Reshaping a minibinder against a Death-on-curing protein

The starting design is a helical minibinder of 87 residues, set against Death-on-curing protein from Companilactobacillus, or possibly one domain of it. Nothing here is measured: every structure and every effect on binding is a prediction.

Target sequence: MKNMENKLEKLTYDQIVAIHLAINDSEEITFSEKRLQSNVEFLNQFDNLNVYLTHLFCTIICDDIFAKDNIQTAIVAMDFFLRRNGYCLDLANKEEHKTIMDLVKTIQDSRELKKTELNYIQSRLADCVHPYSD

Starting binder sequence: MKFDEERLEKLSEEDKAKYFEFRMAVAEKLAKHSELINTDEKKKKVKKLANEYLEIIEGLFALGEISGESLEKAFEEFSEAFLRILR

Predicted starting complex, target first:
């Protein structure tokens, strides 16, 4: 059946917190609940997979929601989101992992992400997205 | 991330895939039950537990003792302990 309903499975506030708890570089779990709730509300407006993925990645890294491990949280959140929607990352692939880490540097070096930068990030992330196979 | 980029680069692609699949399995398990991780006490216990199992797995990778059996056993033990925290 080619015309399946294309409903995007989005991440909840609780799922992002749980993903962060699975990441371990400190004992501290301090984060801004209000900012995370606002970010989840912001992300909910996006219904295109690649657009949602890009904003998910950028908002976790840019907004300093968690005290530590925002980069790892963002990467794992991306892969979890993708897997819920029939896709995945291949984090063992050296070139694709390096691509993602170069994008982290681009995001961190930017004072404000403009539309051209977001479009670039979206295009580069899309190159790392693969069909998910159980 | 405790397992630094230098050590990760030394792993075979097969072992890197096993490492990331374990990390994803733990994250997926927590996310599946995310609404039950609903107190600060539970969050602290869950984070501590995840840390303990990540250290165990990283130790096994460092020793070259990683196998499908050892990863499956570690994940089963993690899952049982995690569900006990939720109760």
């Amino acid at each position: 059946m080619k015309n399946m309903e294309n409903k995007l499975e989005k991440l909840t506030y609780d799922q992002i917190v749980a993903i962060h708890l699975a990441i371990n570089d400190s004992e501290e779990i301090t984060f801004s609940e209000k900012r995370l709730q606002s970010n989840v509300e912001f992300l909910n407006q996006f219904d295109n997979l690649n657009v949602y993925l890009t904003h998910l990645f950028c908002t976790i890294i840019c907004d300093d929601i968690f005290a530590k491990d925002n980069i790892q949280t963002a990467i794992v959140a991306m892969d979890f989101f993708l897997r819920r929607n029939g896709y995945c990352l291949d984090l063992a692939n050296k070139e694709e992992h390096k691509t993602i880490m170069d994008l982290v540097k681009t995001i961190q070096d930017s004072r404000e992400l403009k539309k051209t930068e977001l479009n670039y990030i979206q295009s580069r992330l899309a190159d790392c997205v693969h069909p998910y196979s159980d | 991330m405790k397992f630094d980029e230098e050590r990760l680069e030394k792993l075979s692609e097969e072992d890197k895939a096993k490492y990331f699949e374990f990390r994803m399995a733990v994250a997926e398990k927590l996310a599946k039950h995310s609404e039950l991780i609903n107190t600060d006490e539970k969050k602290k216990k869950v984070k501590k537990l995840a840390n303990e199992y990540l250290e165990i797995i990283e130790g096994l990778f460092a020793l070259g003792e990683i196998s499908g059996e050892s990863l499956e056993k570690a994940f089963e033990e993690f899952s049982e302990a995690f569900l006990r925290i939720l109760r």

The binder rests mainly on its second helix. There, M24 lies against the target's V76, D79, F80 and R83, while E21 and E28 form salt bridges with R83. The binder's K16 and F20 meet the target loop around A92, L30 covers target A18, L21 and A22, A31 touches target F80, and S34 sits by target D14 and Q15. From the third helix, K43 and K47 reach the target's L21.

Each trial makes replacements in the template, meaning the best binder so far, and is judged against it.

Trial 1, E28D/A31K, is predicted to impair binding severely. The variant cannot be placed reliably, so any explanation rests on the old contacts. Both binder positions lie against target F80. Aspartate may be too short to keep the bridge to target R83, and lysine puts a long, charged chain where a methyl group sat.

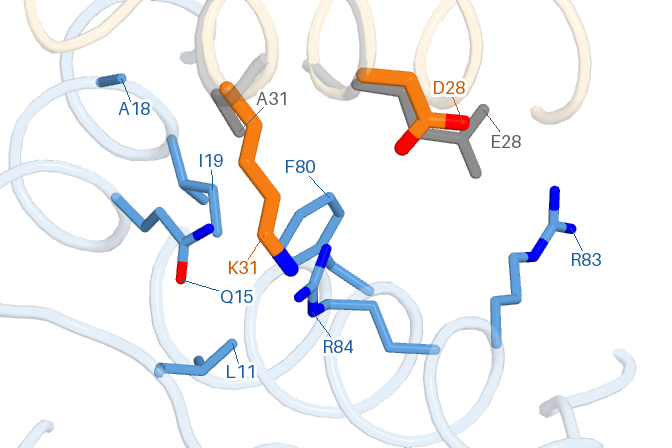
E28D/A31K laid onto the template's pose near target I19, F80 and R83, with old side chains gray, new ones orange and target residues blue. The close-ups each come from a single predicted structure, whose polar contacts are dashed; the text goes by what most predictions agree on, which may be fewer bonds.

In trial 2, F20Y/K43N/K47V, the predicted effect is strongly negative, and the binder's position becomes uncertain. In the template, F20 meets target L91 and A92, and both lysines lie along target L21. A lysine's hydrocarbon stem can cover a leucine, so the shorter replacements may lose that reach, though the added hydroxyl at 20 could also contribute.

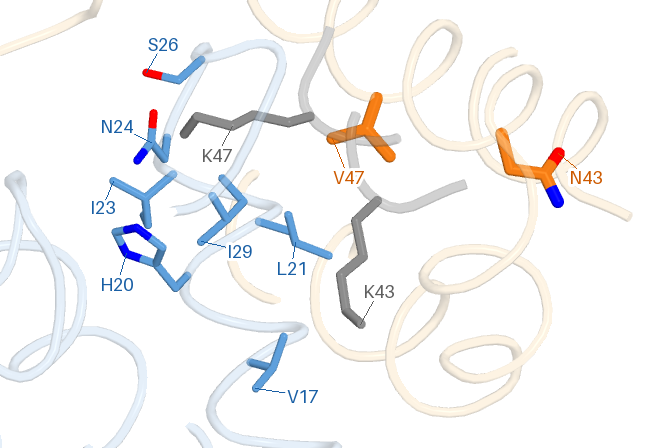
K43N and K47V near target L21, N24 and I29.

Trial 3 tries E13D/R23Q/E35D, and the model finds it less likely to bind. All three sites start at the fringe of the interface on the second helix. The aspartates stay there, while the binder's Q23 settles against target I23 and V76. That closer fit does not explain the setback.

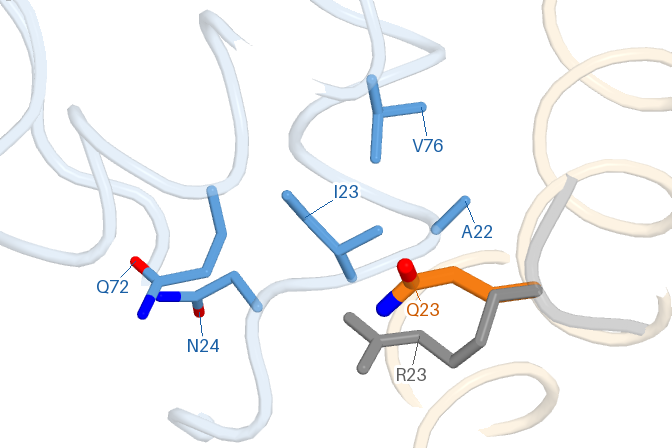
R23Q beside target A22, I23 and V76.

With V46F/N51A, trial 4 is far less likely to bind, by the model, and yields no dependable arrangement. In the template's third helix, V46 only grazes target L21, and N51 grazes target N24. A phenyl ring may be too bulky at 46, but this trial cannot separate the two replacements.

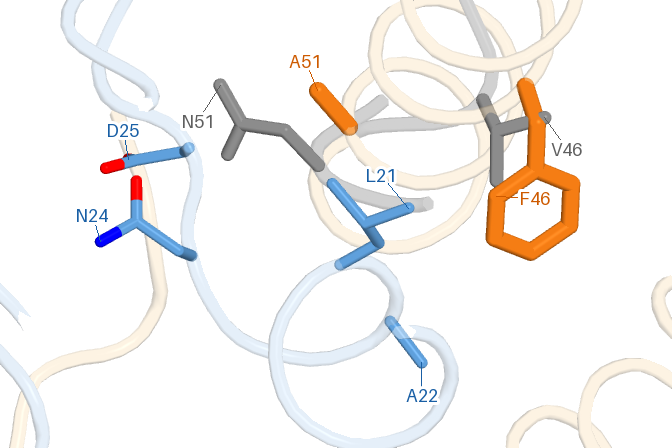
V46F and N51A near target L21, A22, N24 and D25.

Trial 5, A17L/E28R, is predicted to impair binding. The binder's L17 makes fuller contact with target A92, and R28 still lies against target F80. However, position 28 now brings a positive charge to target R83 in place of a salt bridge, and binder E21 loses its bridge too. Repulsion is a plausible cause.

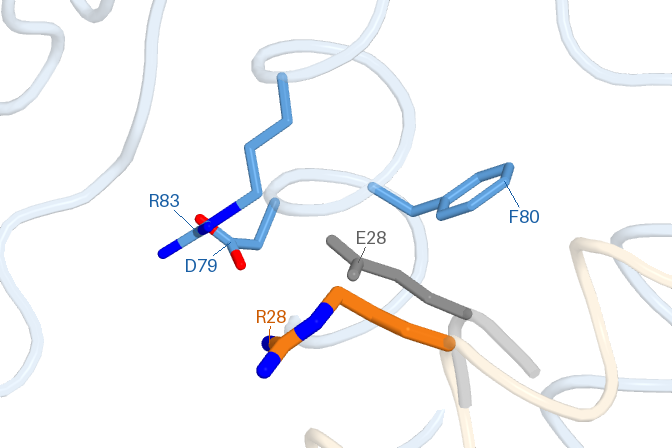
E28R beside target D79, F80 and R83.

For trial 6, K2F/N51A, the predicted effect is positive. Near the binder's N terminus, K2 skims target D25, whereas F2 finds no lasting partner, and A51 only brushes D25. These contacts leave the gain unexplained. Since N51A is tolerated here, V46F becomes the likelier culprit in trial 4. Both replacements enter the template.

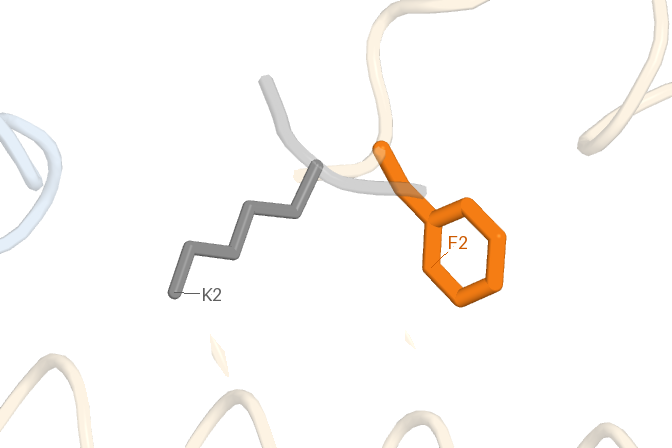
K2F with the old binder laid onto the new pose, and no target residue close enough to draw.

Trial 7, E13Q/A27Y, is predicted to impair binding sharply. The binder's Q13 gains a hydrogen bond to the backbone of target A92, and Y27 presses against target A22, I23 and V76, which alanine approached only lightly at most. Meanwhile binder L30 loses target L21. The large ring may wedge the helix out of its seat.

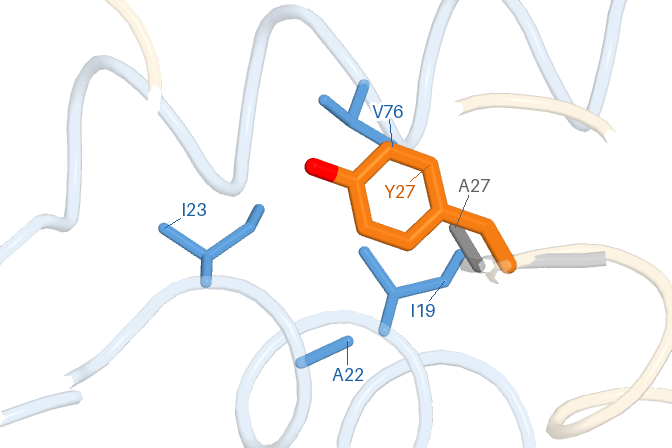
A27Y among target I19, A22, I23 and V76.

Trial 8 makes F20S/K47R and comes out much less likely to bind, with no trustworthy placement from the model. Serine removes the ring that covered target L91 and A92. The template's K47 runs along target L21, N24 and I29 and hydrogen bonds to the backbone of S26. Arginine keeps the charge, but its broad tip may fit that loop poorly.

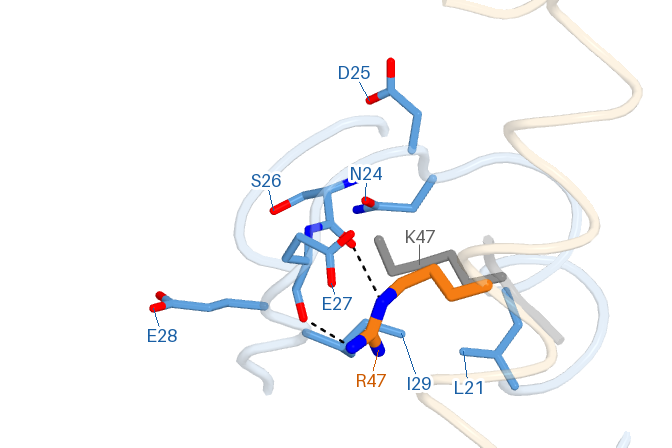
K47R near target L21, N24, S26 and I29.

The predicted effect of trial 9, R23L/A27Q, is strongly negative, and the complex is too uncertain to read. Both original binder residues lightly touch target A22. Glutamine at 27 would push a larger, polar group toward a hydrophobic surface, although losing the arginine could matter as well.

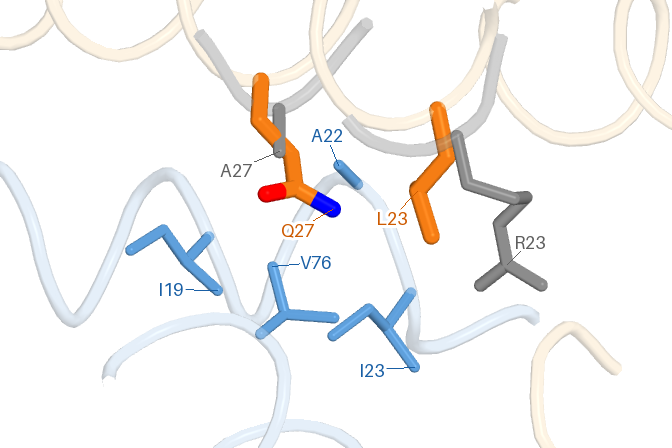
R23L and A27Q near target I19, A22, I23 and V76.

Trial 10, F3Y/E21G/L30M, leaves predicted binding about the same, and the template stays. The binder's Y3 gives up the contact F3 had with target Q72, and G21 gives up the bridge to target R83. M30 keeps target L21 and A22 but not A18, while binder M1 picks up target M101. The bridge appears dispensable, unless something else compensates.

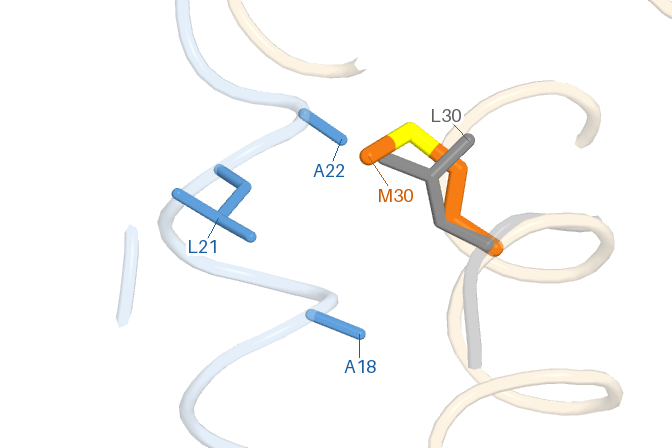
L30M against target A18, L21 and A22.

Trial 11, M24K/E28F/L30M, is predicted to improve binding. The binder's K24 trades methionine's broad contact for a salt bridge with target D79, despite the nearby positive charge of R83. F28 spreads across target V76, D79, F80 and R83, the very patch M24 covered, and M30 lies on target L21 and A22. Elsewhere, binder M1 and F2 gain target L91 and I75 respectively, while binder E21 loses its bridge.

Positions 24 and 28 seem to exchange jobs, with one supplying a charge pair and the other hydrophobic cover. L30M also appeared in the neutral trial 10, which points toward that pair without isolating either member. All three replacements carry forward.

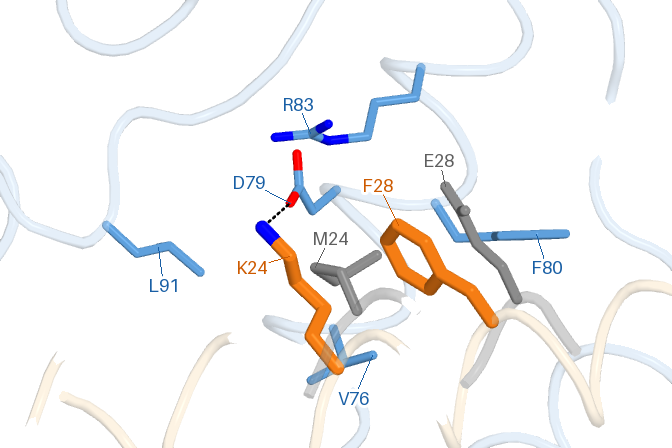
M24K and E28F beside target V76, D79, F80 and R83.

Trial 12, A27S/F28V/E35R, makes the design far less likely to bind, by the model. Of the patch that binder F28 covered, valine retains only target F80. S27 loosens alanine's contact with target I19, and R35 stays marginal beside target D14. Lost hydrophobic cover is the natural reading, with both 27 and 28 implicated.

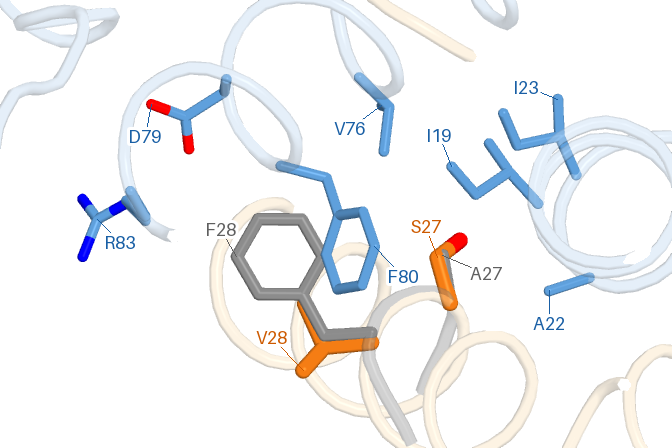
A27S and F28V near target I19, V76, F80 and R83.

In trial 13, K32E/K43M/A50V, predicted binding is essentially unchanged, so none is kept. The binder's E32 touches target F80 as lysine did, M43 preserves the contact with target L21, and V50 moves closer to target A22. Position 43 may need a long hydrocarbon stem more than a charge.

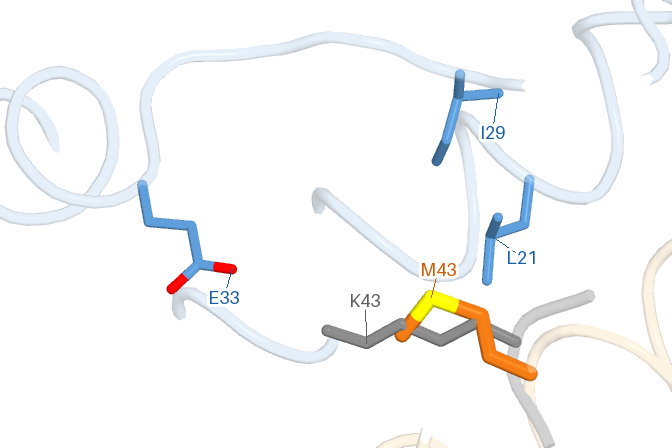
K43M near target L21, I29 and E33.

Trial 14, S34D/E35Y, is predicted to impair binding heavily. The binder's D34 keeps serine's contacts with target D14 and Q15 but puts two negative charges side by side. Y35 loses even the faint contact with D14. Repulsion at 34 is the most evident explanation, though it is not tested alone.

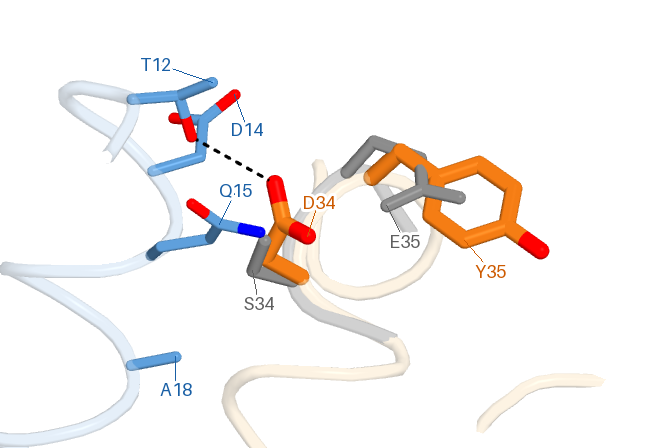
S34D and E35Y near target D14, Q15 and A18.

E6K/K32E, in trial 15, has a roughly neutral predicted effect and is not adopted. Position 6, on the binder's first helix, has no persistent target contact with either charge. E32 again lies against target F80, suggesting that this contact uses the side chain's stem and is indifferent to its tip.

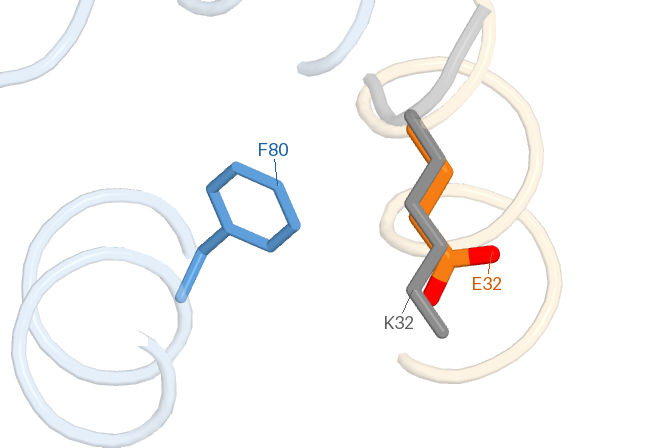
K32E beside target F80.

For trial 16, E13L/K43D/K47Y, the predicted effect is negative and large, with no reliable docking. The template's E13 merely skims target K94, but K47 hydrogen bonds to target N24 and the backbone of S26, and both lysines cover target L21. Tyrosine is unlikely to reproduce that network, and aspartate offers little hydrophobic surface. Every variant altering K47 has fared badly, always alongside other replacements.

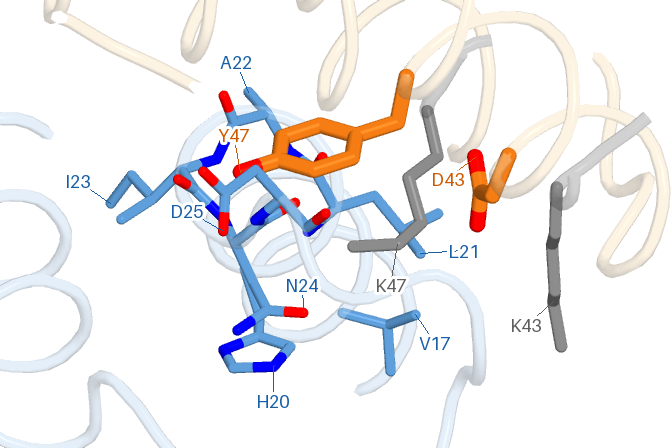
K43D and K47Y laid onto the template's pose near target L21, I23 and N24.

Trial 17, K24R/A31I, is much less likely to bind, by the model. The binder's R24 preserves the bridge to target D79 but lies against the like-charged R83. I31 adds target Q15 to alanine's contacts with I19 and F80. At the same time, binder A27 loses target I19, and F28 loses target V76 and D79. The extra bulk may lift the helix away from its hydrophobic footing.

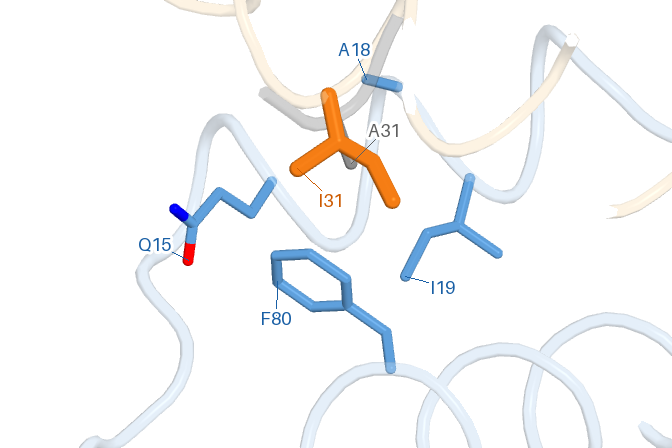
A31I among target Q15, A18, I19 and F80.

Trial 18, M1Y/A27M/I37L, is predicted to impair binding greatly. The binder's Y1 stays by target L91 and H97, and L37 remains peripheral near target A18. M27 extends beyond target I19 to A22, I23 and V76, while binder R23 loses its hydrogen bond to the backbone of target I23. Crowding is plausible, although the trial with serine at 27 also fared badly, so size may be only part of it.

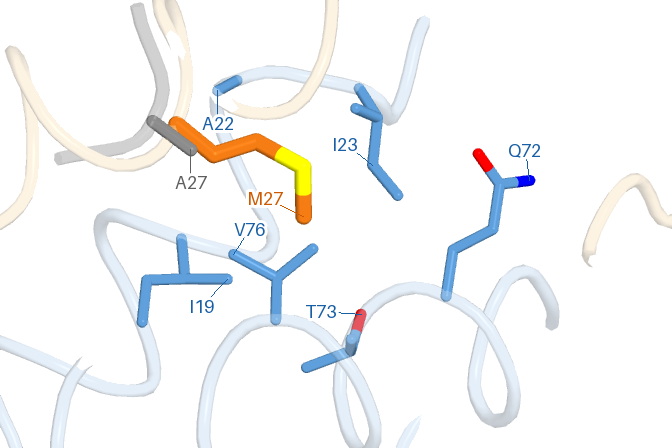
A27M among target I19, A22, I23 and V76.

Trial 19, A51L/R87A, makes little difference to predicted binding, and the template is retained. The binder's L51 reaches target D25, S26 and E27, while position 87 stays clear of the target. Binder K43 loses target L21 and K47 loosens against target S26, perhaps offsetting whatever leucine gains on this polar loop.

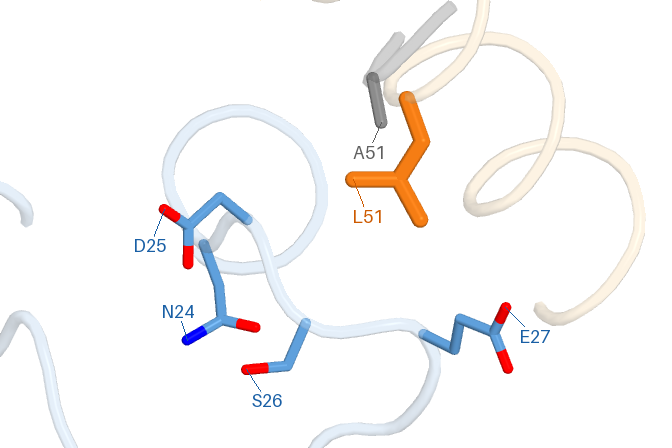
A51L beside target N24, D25, S26 and E27.

The best design overall is the one from trial 11, carrying K2F/M24K/E28F/L30M/N51A. It is predicted to bind better than the start, and its interface is modelled with confidence.

Final binder sequence: MFFDEERLEKLSEEDKAKYFEFRKAVAFKMAKHSELINTDEKKKKVKKLAAEYLEIIEGLFALGEISGESLEKAFEEFSEAFLRILR

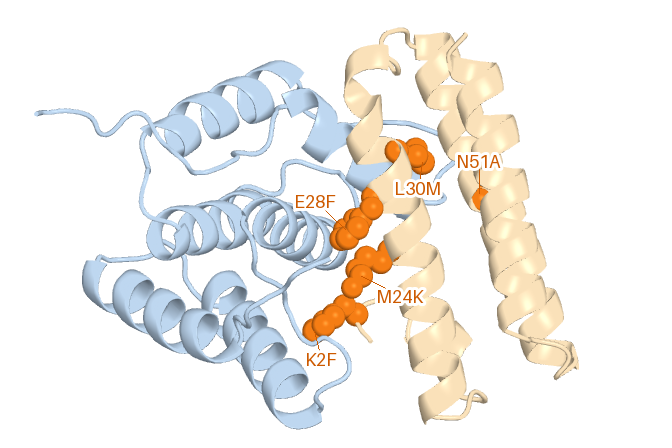
The final complex, with the target pale blue, the binder pale orange and side chains that differ from the start shown as orange spheres.

For this target, the predictions favor a closely seated second helix, with an aromatic residue at binder position 28 over target V76 and F80 and a lysine at 24 paired with target D79. They favor alanine at 27 and 31 against target I19, methionine or leucine at 30 over target L21 and A22, and a small neutral residue at 34 beside target D14.

On the flanks, they favor lysine at binder position 47 for the target's N24 to S26 loop, a long stem at 43 over target L21, and arginine at 23 for the backbone of target I23. A hydrophobic N terminus also contributes contacts in the final model, where binder F2 nestles among target I75, L91, H97, I100 and M101, flanked by binder M1 and F3.

The predictions discourage bulk at binder positions 27, 31 and 46, a short side chain or a positive charge at 28, an acid at 34, and replacing F20 or K47. These preferences are inferred from combined replacements, and they come with a recurring caution: a side chain that touches more of the target need not improve predicted binding, especially if its neighbors lose their hold.